Mutational analysis of a minibinder against a DUF3135 domain-containing protein

The binder covers a surface of helices and loops on a DUF3135 domain-containing protein from Idiomarinaceae, where aromatic, leucine and proline side chains lie among polar and basic ones. All structures and binding changes described here are computed predictions, and none has been measured experimentally.

Target sequence: MNQPYYPVRNRRPQRERKPKPENLSYFEQAFSCLKQAPERIEILRENLAHYQQKKHLPKSAKAAITRFEYLLAVTEDPEEMERRVMEDSYEGRKFRQMPLLLKGLCPE

Starting binder sequence: GPPPSELFSPEVMAQARADYRESKRWIAEYKRKRAAGTISAEEEQDLSELEDFARDLEEHLHLRPIVQ

The two are predicted to dock like this:
């Protein structure tokens, strides 16, 4: 047994299961729905097109819209999109400033 | 269903509330200009876009309407 490095400290004993709802559950739920039915990416495109046409929104919302524009130009993979949007970083936080872009991804 | 705060992070809600308040301030200013007869056609479009945006925030993020 050759593990010359420390084992993963306290490999979490948690079972694979749906993450608990938390403060970020809205975005996680939206991406979960998108992963289950990838054709719903068209809903995201429609939301993006709708808000892109509005010229007089708050700057934070406009910045997020621009970031989603770029994101959709570089990937259509829901896993990659979720990873980028949910990143615990400045860029992830910027994506999350316009939650309305994800409306309708989950069925009512 | 769960309360809105359980569905959205504090960061998301704080930003949404800030955007909503900013939008409501602009809406109120444009409505004052309309009442005074000084609103331009471009400002009418701005007002329409802001009202739609604020309504979307109320409906989808469950923000309470601000009465001013």
């Amino acid at each position: 047994m050759n593990q010359p490095y420390y084992p993963v400290r306290n490999r979490r004993p948690q079972r694979e299961r749906k993450p608990k709802p938390e403060n970020l559950s809205y975005f996680e739920q939206a991406f979960s729905c998108l992963k289950q039915a990838p054709e719903r990416i068209e809903i995201l495109r429609e939301n993006l097109a709708h808000y892109q046409q509005k010229k007089h929104l708050p700057k934070s919302a406009k910045a997020a819209i621009t970031r989603f524009e770029y994101l959709l130009a570089v990937t259509e993979d829901p896993e990659e999109m979720e990873r980028r949007v949910m990143e615990d970083s400045y860029e992830g936080r910027k994506f999350r400033q316009m939650p309305l872009l994800l409306k309708g991804l989950c069925p009512e | 269903g769960p309360p809105p705060s359980e569905l959205f992070s504090p960061e998301v809600m704080a930003q949404a509330r800030a955007d909503y308040r900013e939008s409501k301030r602009w809406i109120a200013e444009y409505k004052r200009k309309r009442a005074a007869g000084t609103i331009s056609a471009e400002e009418e479009q701005d007002l329409s876009e802001l009202e739609d945006f604020a309504r979307d925030l109320e409906e989808h993020l469950h923000l309470r309407p601000i009465v001013q």

The 68-residue binder meets this surface with an N-terminal loop and two helices. The loop runs past target Tyr26, helix 1 crosses target Pro58 and Ser60, and helix 2 reaches from target His56 to Leu100. Every mutation is in the binder. Each candidate is made from, and compared with, the best design so far, called the baseline.

1. Phe8→Trp, Gln15→Tyr and Leu57→Val are predicted to leave the binder holding the target far less tightly. Trp8 loses the contact that Phe8 makes with target Tyr26. Tyr15 lies against target Arg96 and Gln97 but gives up the hydrogen bond to Ser60, and the shorter Val57 hardly reaches target Leu100. Any of these losses may contribute, and the starting design remains the baseline.

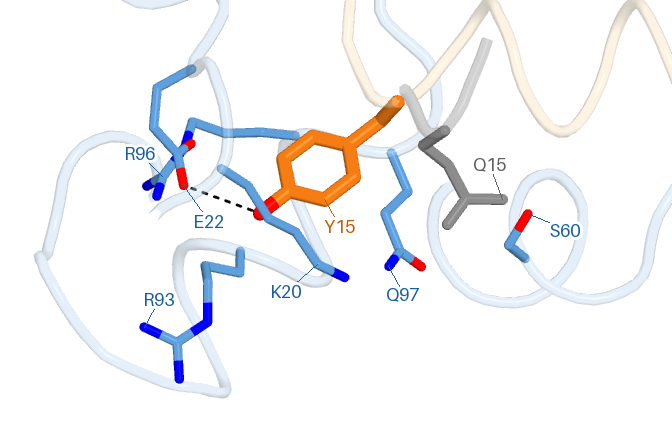
Gln15→Tyr is shown near target Ser60, Arg96 and Gln97, with the old side chain gray, the new one orange and target residues blue. In every panel, a dashed line is a polar contact in that particular model; the text follows the consensus of the predictions, so the two can differ.

2. Against the target, the form with Glu22→Tyr, Asp52→Glu and Asp56→Arg is predicted to perform far worse than the baseline and is dropped. It has no reliable modelled placement, so its contacts are unknown. In the baseline, binder Glu22 touches target Pro58, while binder Asp52 and Asp56 form salt bridges with target Lys54 and Lys103, respectively. Arginine at 56 plausibly turns attraction into repulsion.

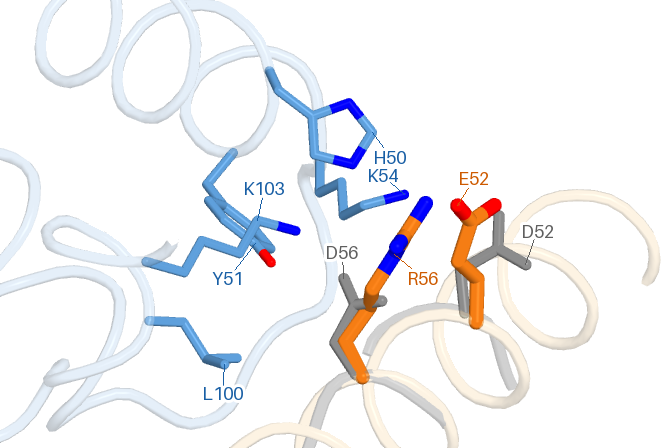
Asp56→Arg and Asp52→Glu are laid onto the earlier design's pose, near target Tyr51, Lys54 and Lys103.

3. In the variant with Leu7→Ile and Glu49→Pro, predicted recognition of the target is poorer than in the baseline. Ile7 touches target Tyr26, but the backbone hydrogen bonds to Ser25 and Tyr26 disappear. Pro49 stays against target Lys54 without glutamate's hydrogen bonds to the target backbone, and binder Asp52 loses its salt bridge. Proline lacks an amide hydrogen and may also distort helix 2. Neither mutation is kept.

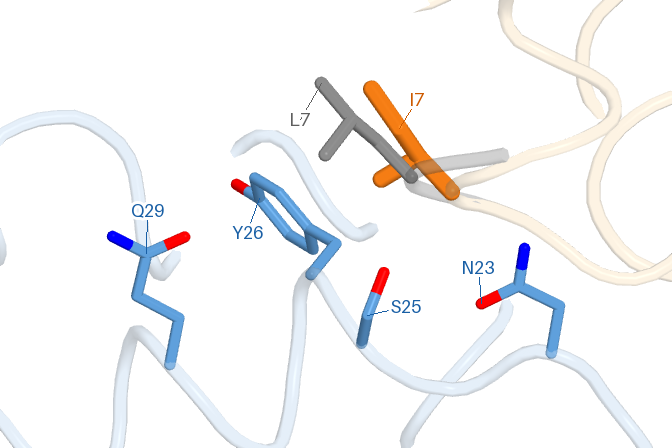
Leu7→Ile is shown beside target Ser25 and Tyr26.

4. Owing to Glu6→Leu and Asp52→Ser, the modelled complex strengthens. Position 6 has no persistent target contact in either form, and Ser52 only grazes target Lys54, where aspartate forms a salt bridge. The contacts do not explain the gain, although they suggest that this bridge is dispensable. Both mutations enter the baseline.

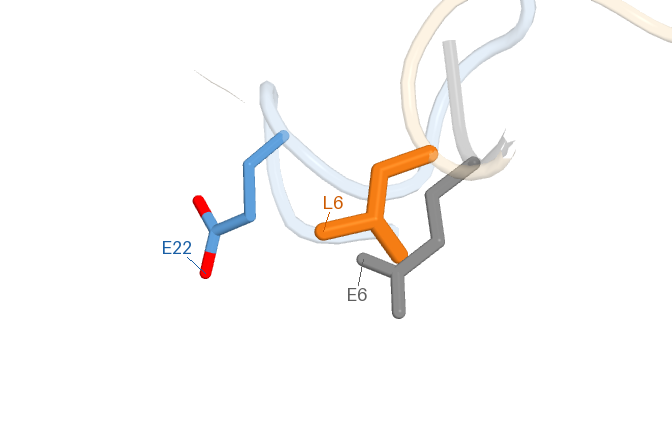
Glu6→Leu is shown with target Glu22.

5. The mutations Leu6→Glu, Asp46→Tyr and Ser52→Asp leave predicted affinity about the same, and the baseline stands. Asp52 regains the salt bridge with target Lys54 and hydrogen-bonds to His50, while binder Glu6 merely brushes the target. Tyr46 lies against target His56, as aspartate does. Since the previous pair is reversed without evident cost, Tyr46 may compensate, but the contacts do not show how.

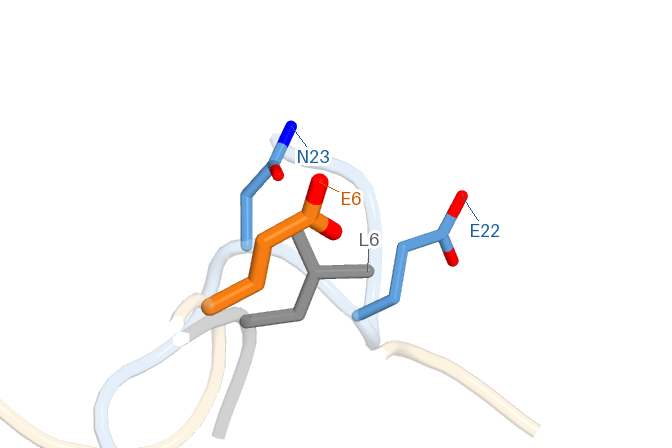
Leu6→Glu is shown near target Glu22 and Asn23.

6. Val12→Thr, Glu29→Asp and His60→Phe are expected to leave the binder attached about as tightly as before. Phe60 keeps histidine's contacts with target Leu100 and Lys103 and adds Tyr26 and Pro99. The more polar Thr12 retains target Pro99 but loses Phe27, and binder position 29 stays out of contact. Gains and losses may cancel, and nothing is carried forward.

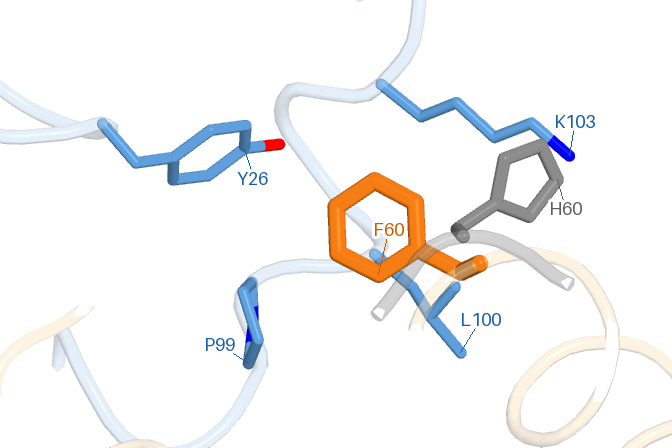
His60→Phe is shown among target Tyr26, Pro99, Leu100 and Lys103.

7. Against the target, the form with Glu11→Arg and Gln15→Arg is predicted to perform on a par with the baseline, which is retained. Arg11 gains contact with target Arg93 but brings like charges together. Arg15 rests against target Ser60 and Gln97 without glutamine's hydrogen bonds, suggesting that a flexible polar side chain can serve here without them.

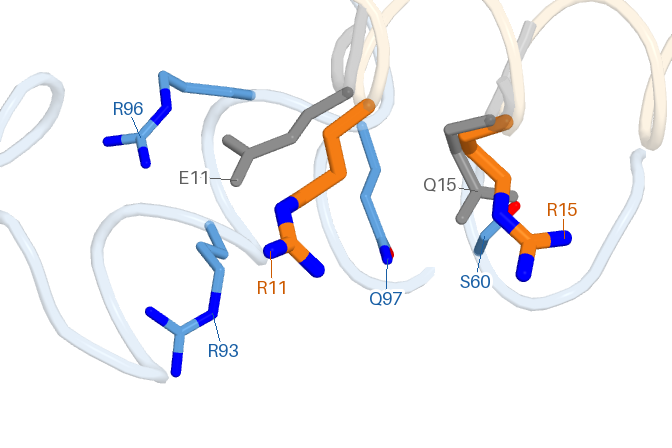
Gln15→Arg and Glu11→Arg are shown with target Ser60, Arg93 and Gln97.

8. In the variant with Asp19→Arg and Leu50→Glu, computed recognition of the target is far poorer, and the pair is rejected. No dependable arrangement of the complex emerges. In the baseline, binder Asp19 touches target Pro58 and hydrogen-bonds to Ser60, while binder Leu50 leans on target His56. The long arginine may break that bond, or glutamate may put charge where a nonpolar surface fits better.

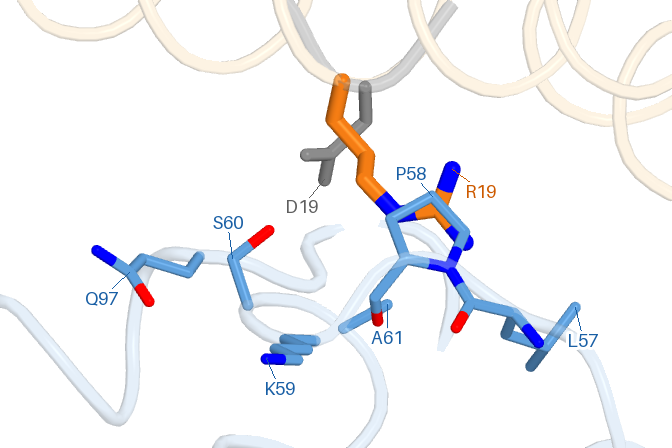
Asp19→Arg is laid onto the earlier design's pose, near target Pro58, Lys59 and Ser60.

9. The mutations Leu50→Met, Phe53→Leu and His60→Gln severely compromise predicted affinity and are discarded. The candidate cannot be placed with confidence. In the baseline, binder Phe53 sits among target Leu57, Pro58, Ala61, Met98 and Leu100, a hydrophobic patch that leucine may fill poorly. However, the contacts of binder Leu50 with target His56, and of binder His60 with target Leu100 and Lys103, are also at stake.

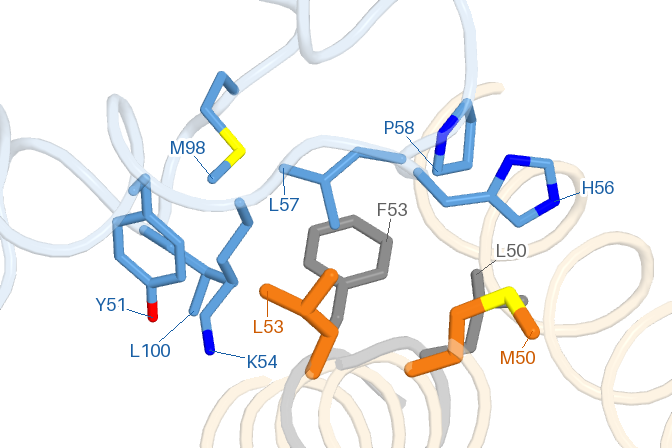
Phe53→Leu and Leu50→Met are laid onto the earlier design's pose, near target His56, Leu57, Met98 and Leu100.

10. Leu7→Gly and Phe8→Met are predicted to leave the binder less tightly bound, so neither is kept. Gly7 preserves the backbone hydrogen bond to target Tyr26, and Met8 reaches target Pro99 as well as Tyr26. These local contacts do not explain the decline. Glycine may make the loop too flexible, and binder Phe53 also loses touch with target Ala61.

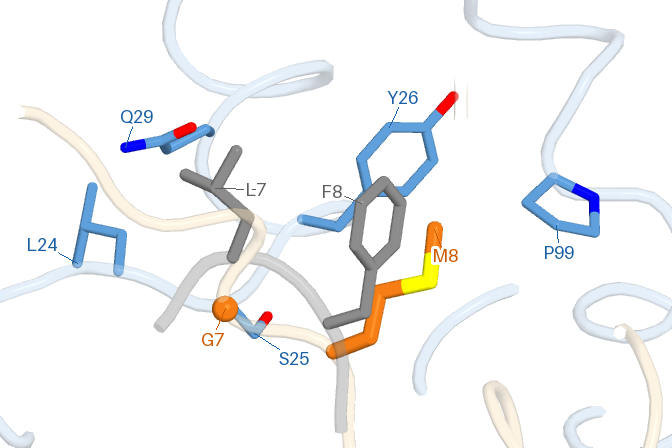
Leu7→Gly and Phe8→Met are shown with target Ser25, Tyr26 and Pro99.

11. Against the target, the form with Glu11→Tyr and Gln15→Tyr performs far worse in the prediction and is dropped. Tyr11 meets target Pro21, while Tyr15 loses the hydrogen bonds to target Ser60 and Gln97. The binder shifts, breaking the backbone bond between its Leu7 and target Tyr26. Tyr15 also occurs in candidate 1, so a rigid ring may fit badly here, although neither candidate isolates it.

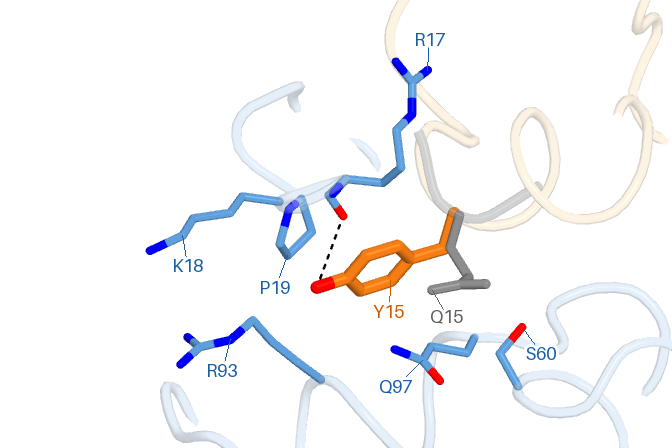
Gln15→Tyr is shown with target Ser60, Arg93 and Gln97.

12. In the variant with Glu22→Arg and Ser23→Gln, modelled recognition is poorer, and the baseline is unchanged. Arg22 largely withdraws from target Pro58 as Gln23 settles against it. Elsewhere, binder Tyr30 loses its hydrogen bond to target His56, although binder Asp46 gains one. Added positive charge may be unfavorable beside this lysine-rich stretch of the target.

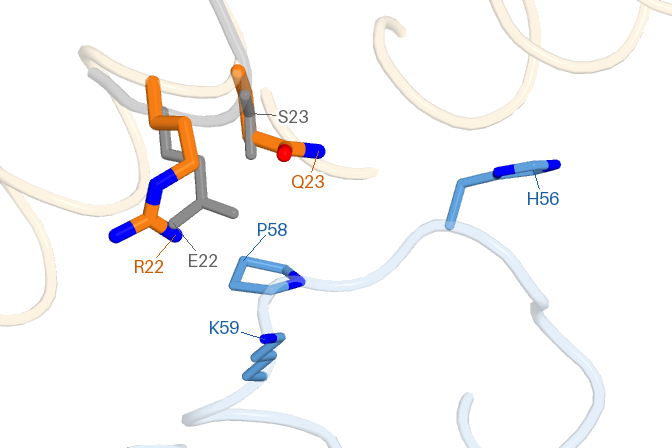
Ser23→Gln and Glu22→Arg are shown near target His56, Pro58 and Lys59.

13. Owing to Leu7→Lys, Phe8→Tyr and Phe53→His, the predicted complex weakens sharply, and all three are rejected. The binding geometry is too uncertain to assign contacts. Positions 7 and 8 engage target Tyr26 in the baseline, and polar His53 would face the hydrophobic patch that phenylalanine occupies. The result agrees with candidate 9 in pointing to position 53, without separating it from the loop changes.

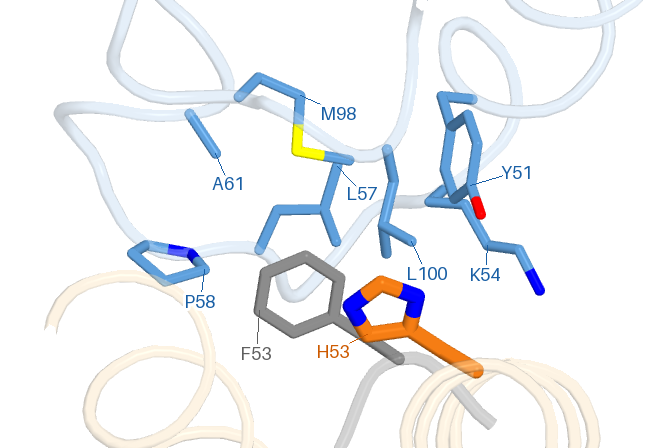
Phe53→His is shown among target Leu57, Pro58, Met98 and Leu100.

14. The mutations Phe8→Leu, Asp46→Asn and Glu49→Gly boost predicted affinity. Whereas Phe8 touches only target Tyr26, Leu8 nestles among Tyr26, Phe27 and Pro99, and binder Pro4 and Leu7 also close against that tyrosine. Asn46 stays on target His56. Gly49 gives up a hydrogen bond to the backbone of target Lys55, while binder Leu50 gains target Leu57. Better nonpolar fit plausibly outweighs the lost bond, and all three mutations join the baseline.

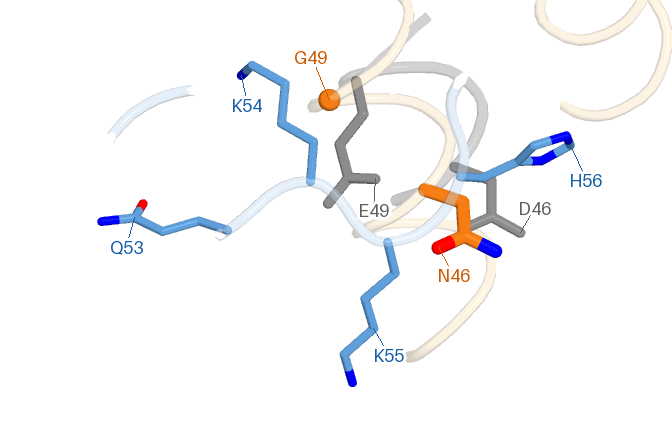
Glu49→Gly and Asp46→Asn are shown beside target Lys54, Lys55 and His56.

15. Glu22→Tyr, Tyr30→Arg and Leu61→Gln are expected to leave the binder far less tightly bound and are not adopted. Tyr22 maintains contact with target Pro58, and position 61 remains marginal to the interface. Arg30 loses both the ring contact and the hydrogen bond that tyrosine makes with target His56. This is the clearest local loss, though it may not be the only cause.

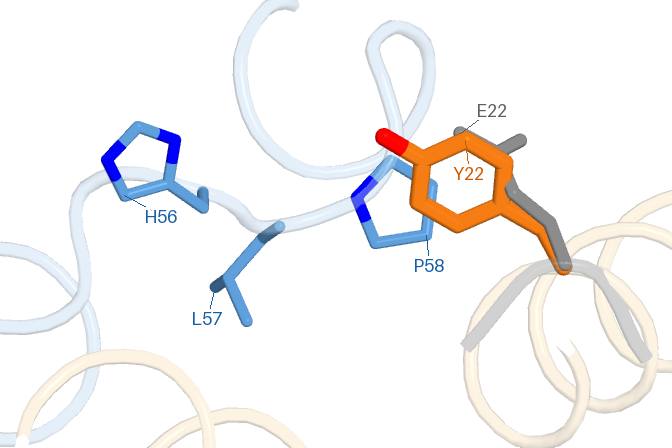
Glu22→Tyr is shown with target His56, Leu57 and Pro58.

16. Against the target, the form with Leu8→Ile and Glu22→Gln is computed to perform about as well as the baseline, which stays in place. Ile8 keeps target Tyr26 and Pro99 but not Phe27. Gln22 leaves target Pro58, while binder Trp26 gains contact with it. Both positions appear to tolerate these conservative changes.

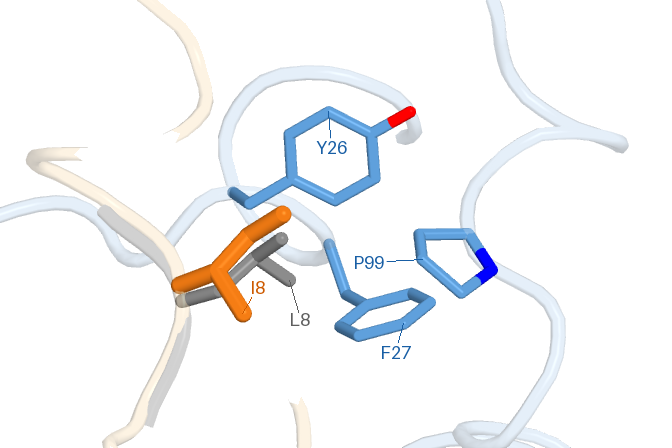
Leu8→Ile is shown with target Tyr26, Phe27 and Pro99.

17. In the variant with Leu8→Phe, Gly49→Pro and Leu61→Phe, predicted recognition is far poorer, and no mutation is retained. Phe61 gains contacts with target Tyr26, Pro99 and Leu100, but Phe8 loses target Phe27 and Pro99, and the binder loop rearranges its contacts. Pro49 touches target Lys54 yet may strain helix 2, as proposed for candidate 3. Additional hydrophobic contact at one position does not ensure a better design.

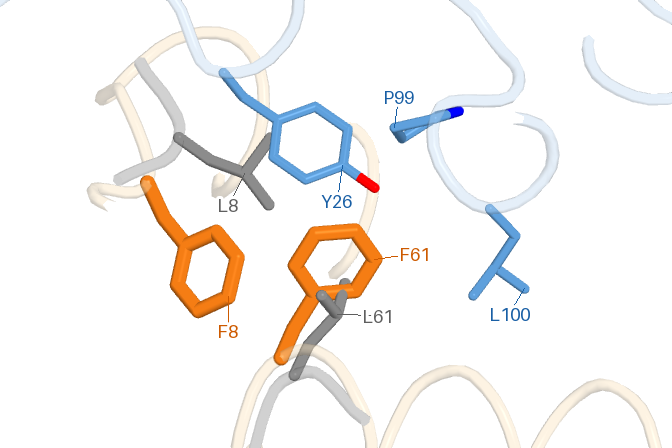
Leu8→Phe and Leu61→Phe are shown near target Tyr26, Pro99 and Leu100, with the old binder laid onto the new pose.

18. Owing to Tyr30→Arg, Phe53→Tyr and Leu57→Lys, the modelled complex weakens, and the baseline is kept. Tyr53 preserves all of phenylalanine's contacts, although burying its hydroxyl could carry a cost. Arg30 again loses target His56, and the charged Lys57 scarcely meets target Leu100, which leucine covers. These flanking losses offer the more direct explanation.

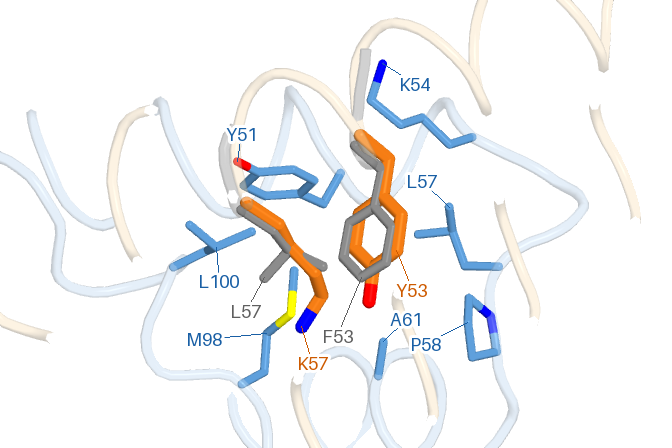
Phe53→Tyr and Leu57→Lys are shown with target Tyr51, Pro58, Met98 and Leu100.

The best design overall is candidate 14, which carries Glu6→Leu, Phe8→Leu, Asp46→Asn, Glu49→Gly and Asp52→Ser. It is predicted to bind far better than the starting design, and its interface is modelled with confidence.

Final binder sequence: GPPPSLLLSPEVMAQARADYRESKRWIAEYKRKRAAGTISAEEEQNLSGLESFARDLEEHLHLRPIVQ

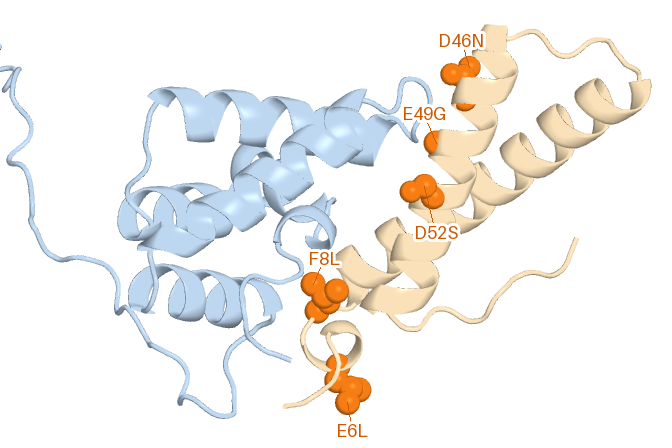
The whole final complex is shown with the target pale blue, the binder pale orange and the side chains that differ from the start as orange spheres.

The predictions favor a hydrophobic center on helix 2. Binder Phe53 sits among target Tyr51, Leu57, Pro58, Ala61, Met98 and Leu100, flanked by the binder's own Leu50 and Leu57. In the loop, they favor leucine or isoleucine at position 8 against target Tyr26 and Pro99, with binder Leu7 hydrogen-bonded to the backbone of that tyrosine.

Around these patches, the favored design pairs binder Gln15 and Asp19 with target Ser60, binder Tyr30 with target His56, and binder Asp56 with target Tyr51. Position 15 also accepts arginine, and position 60 accepts either histidine or phenylalanine. Binder positions 46, 49 and 52 need not be acidic.

The predictions disfavor candidates with proline at 49, tyrosine at 15, arginine at 19, 22, 30 or 56, a charged residue at 50 or 57, or a replacement for binder Leu7 or Phe53. Because these mutations all occur alongside others, each preference remains an inference.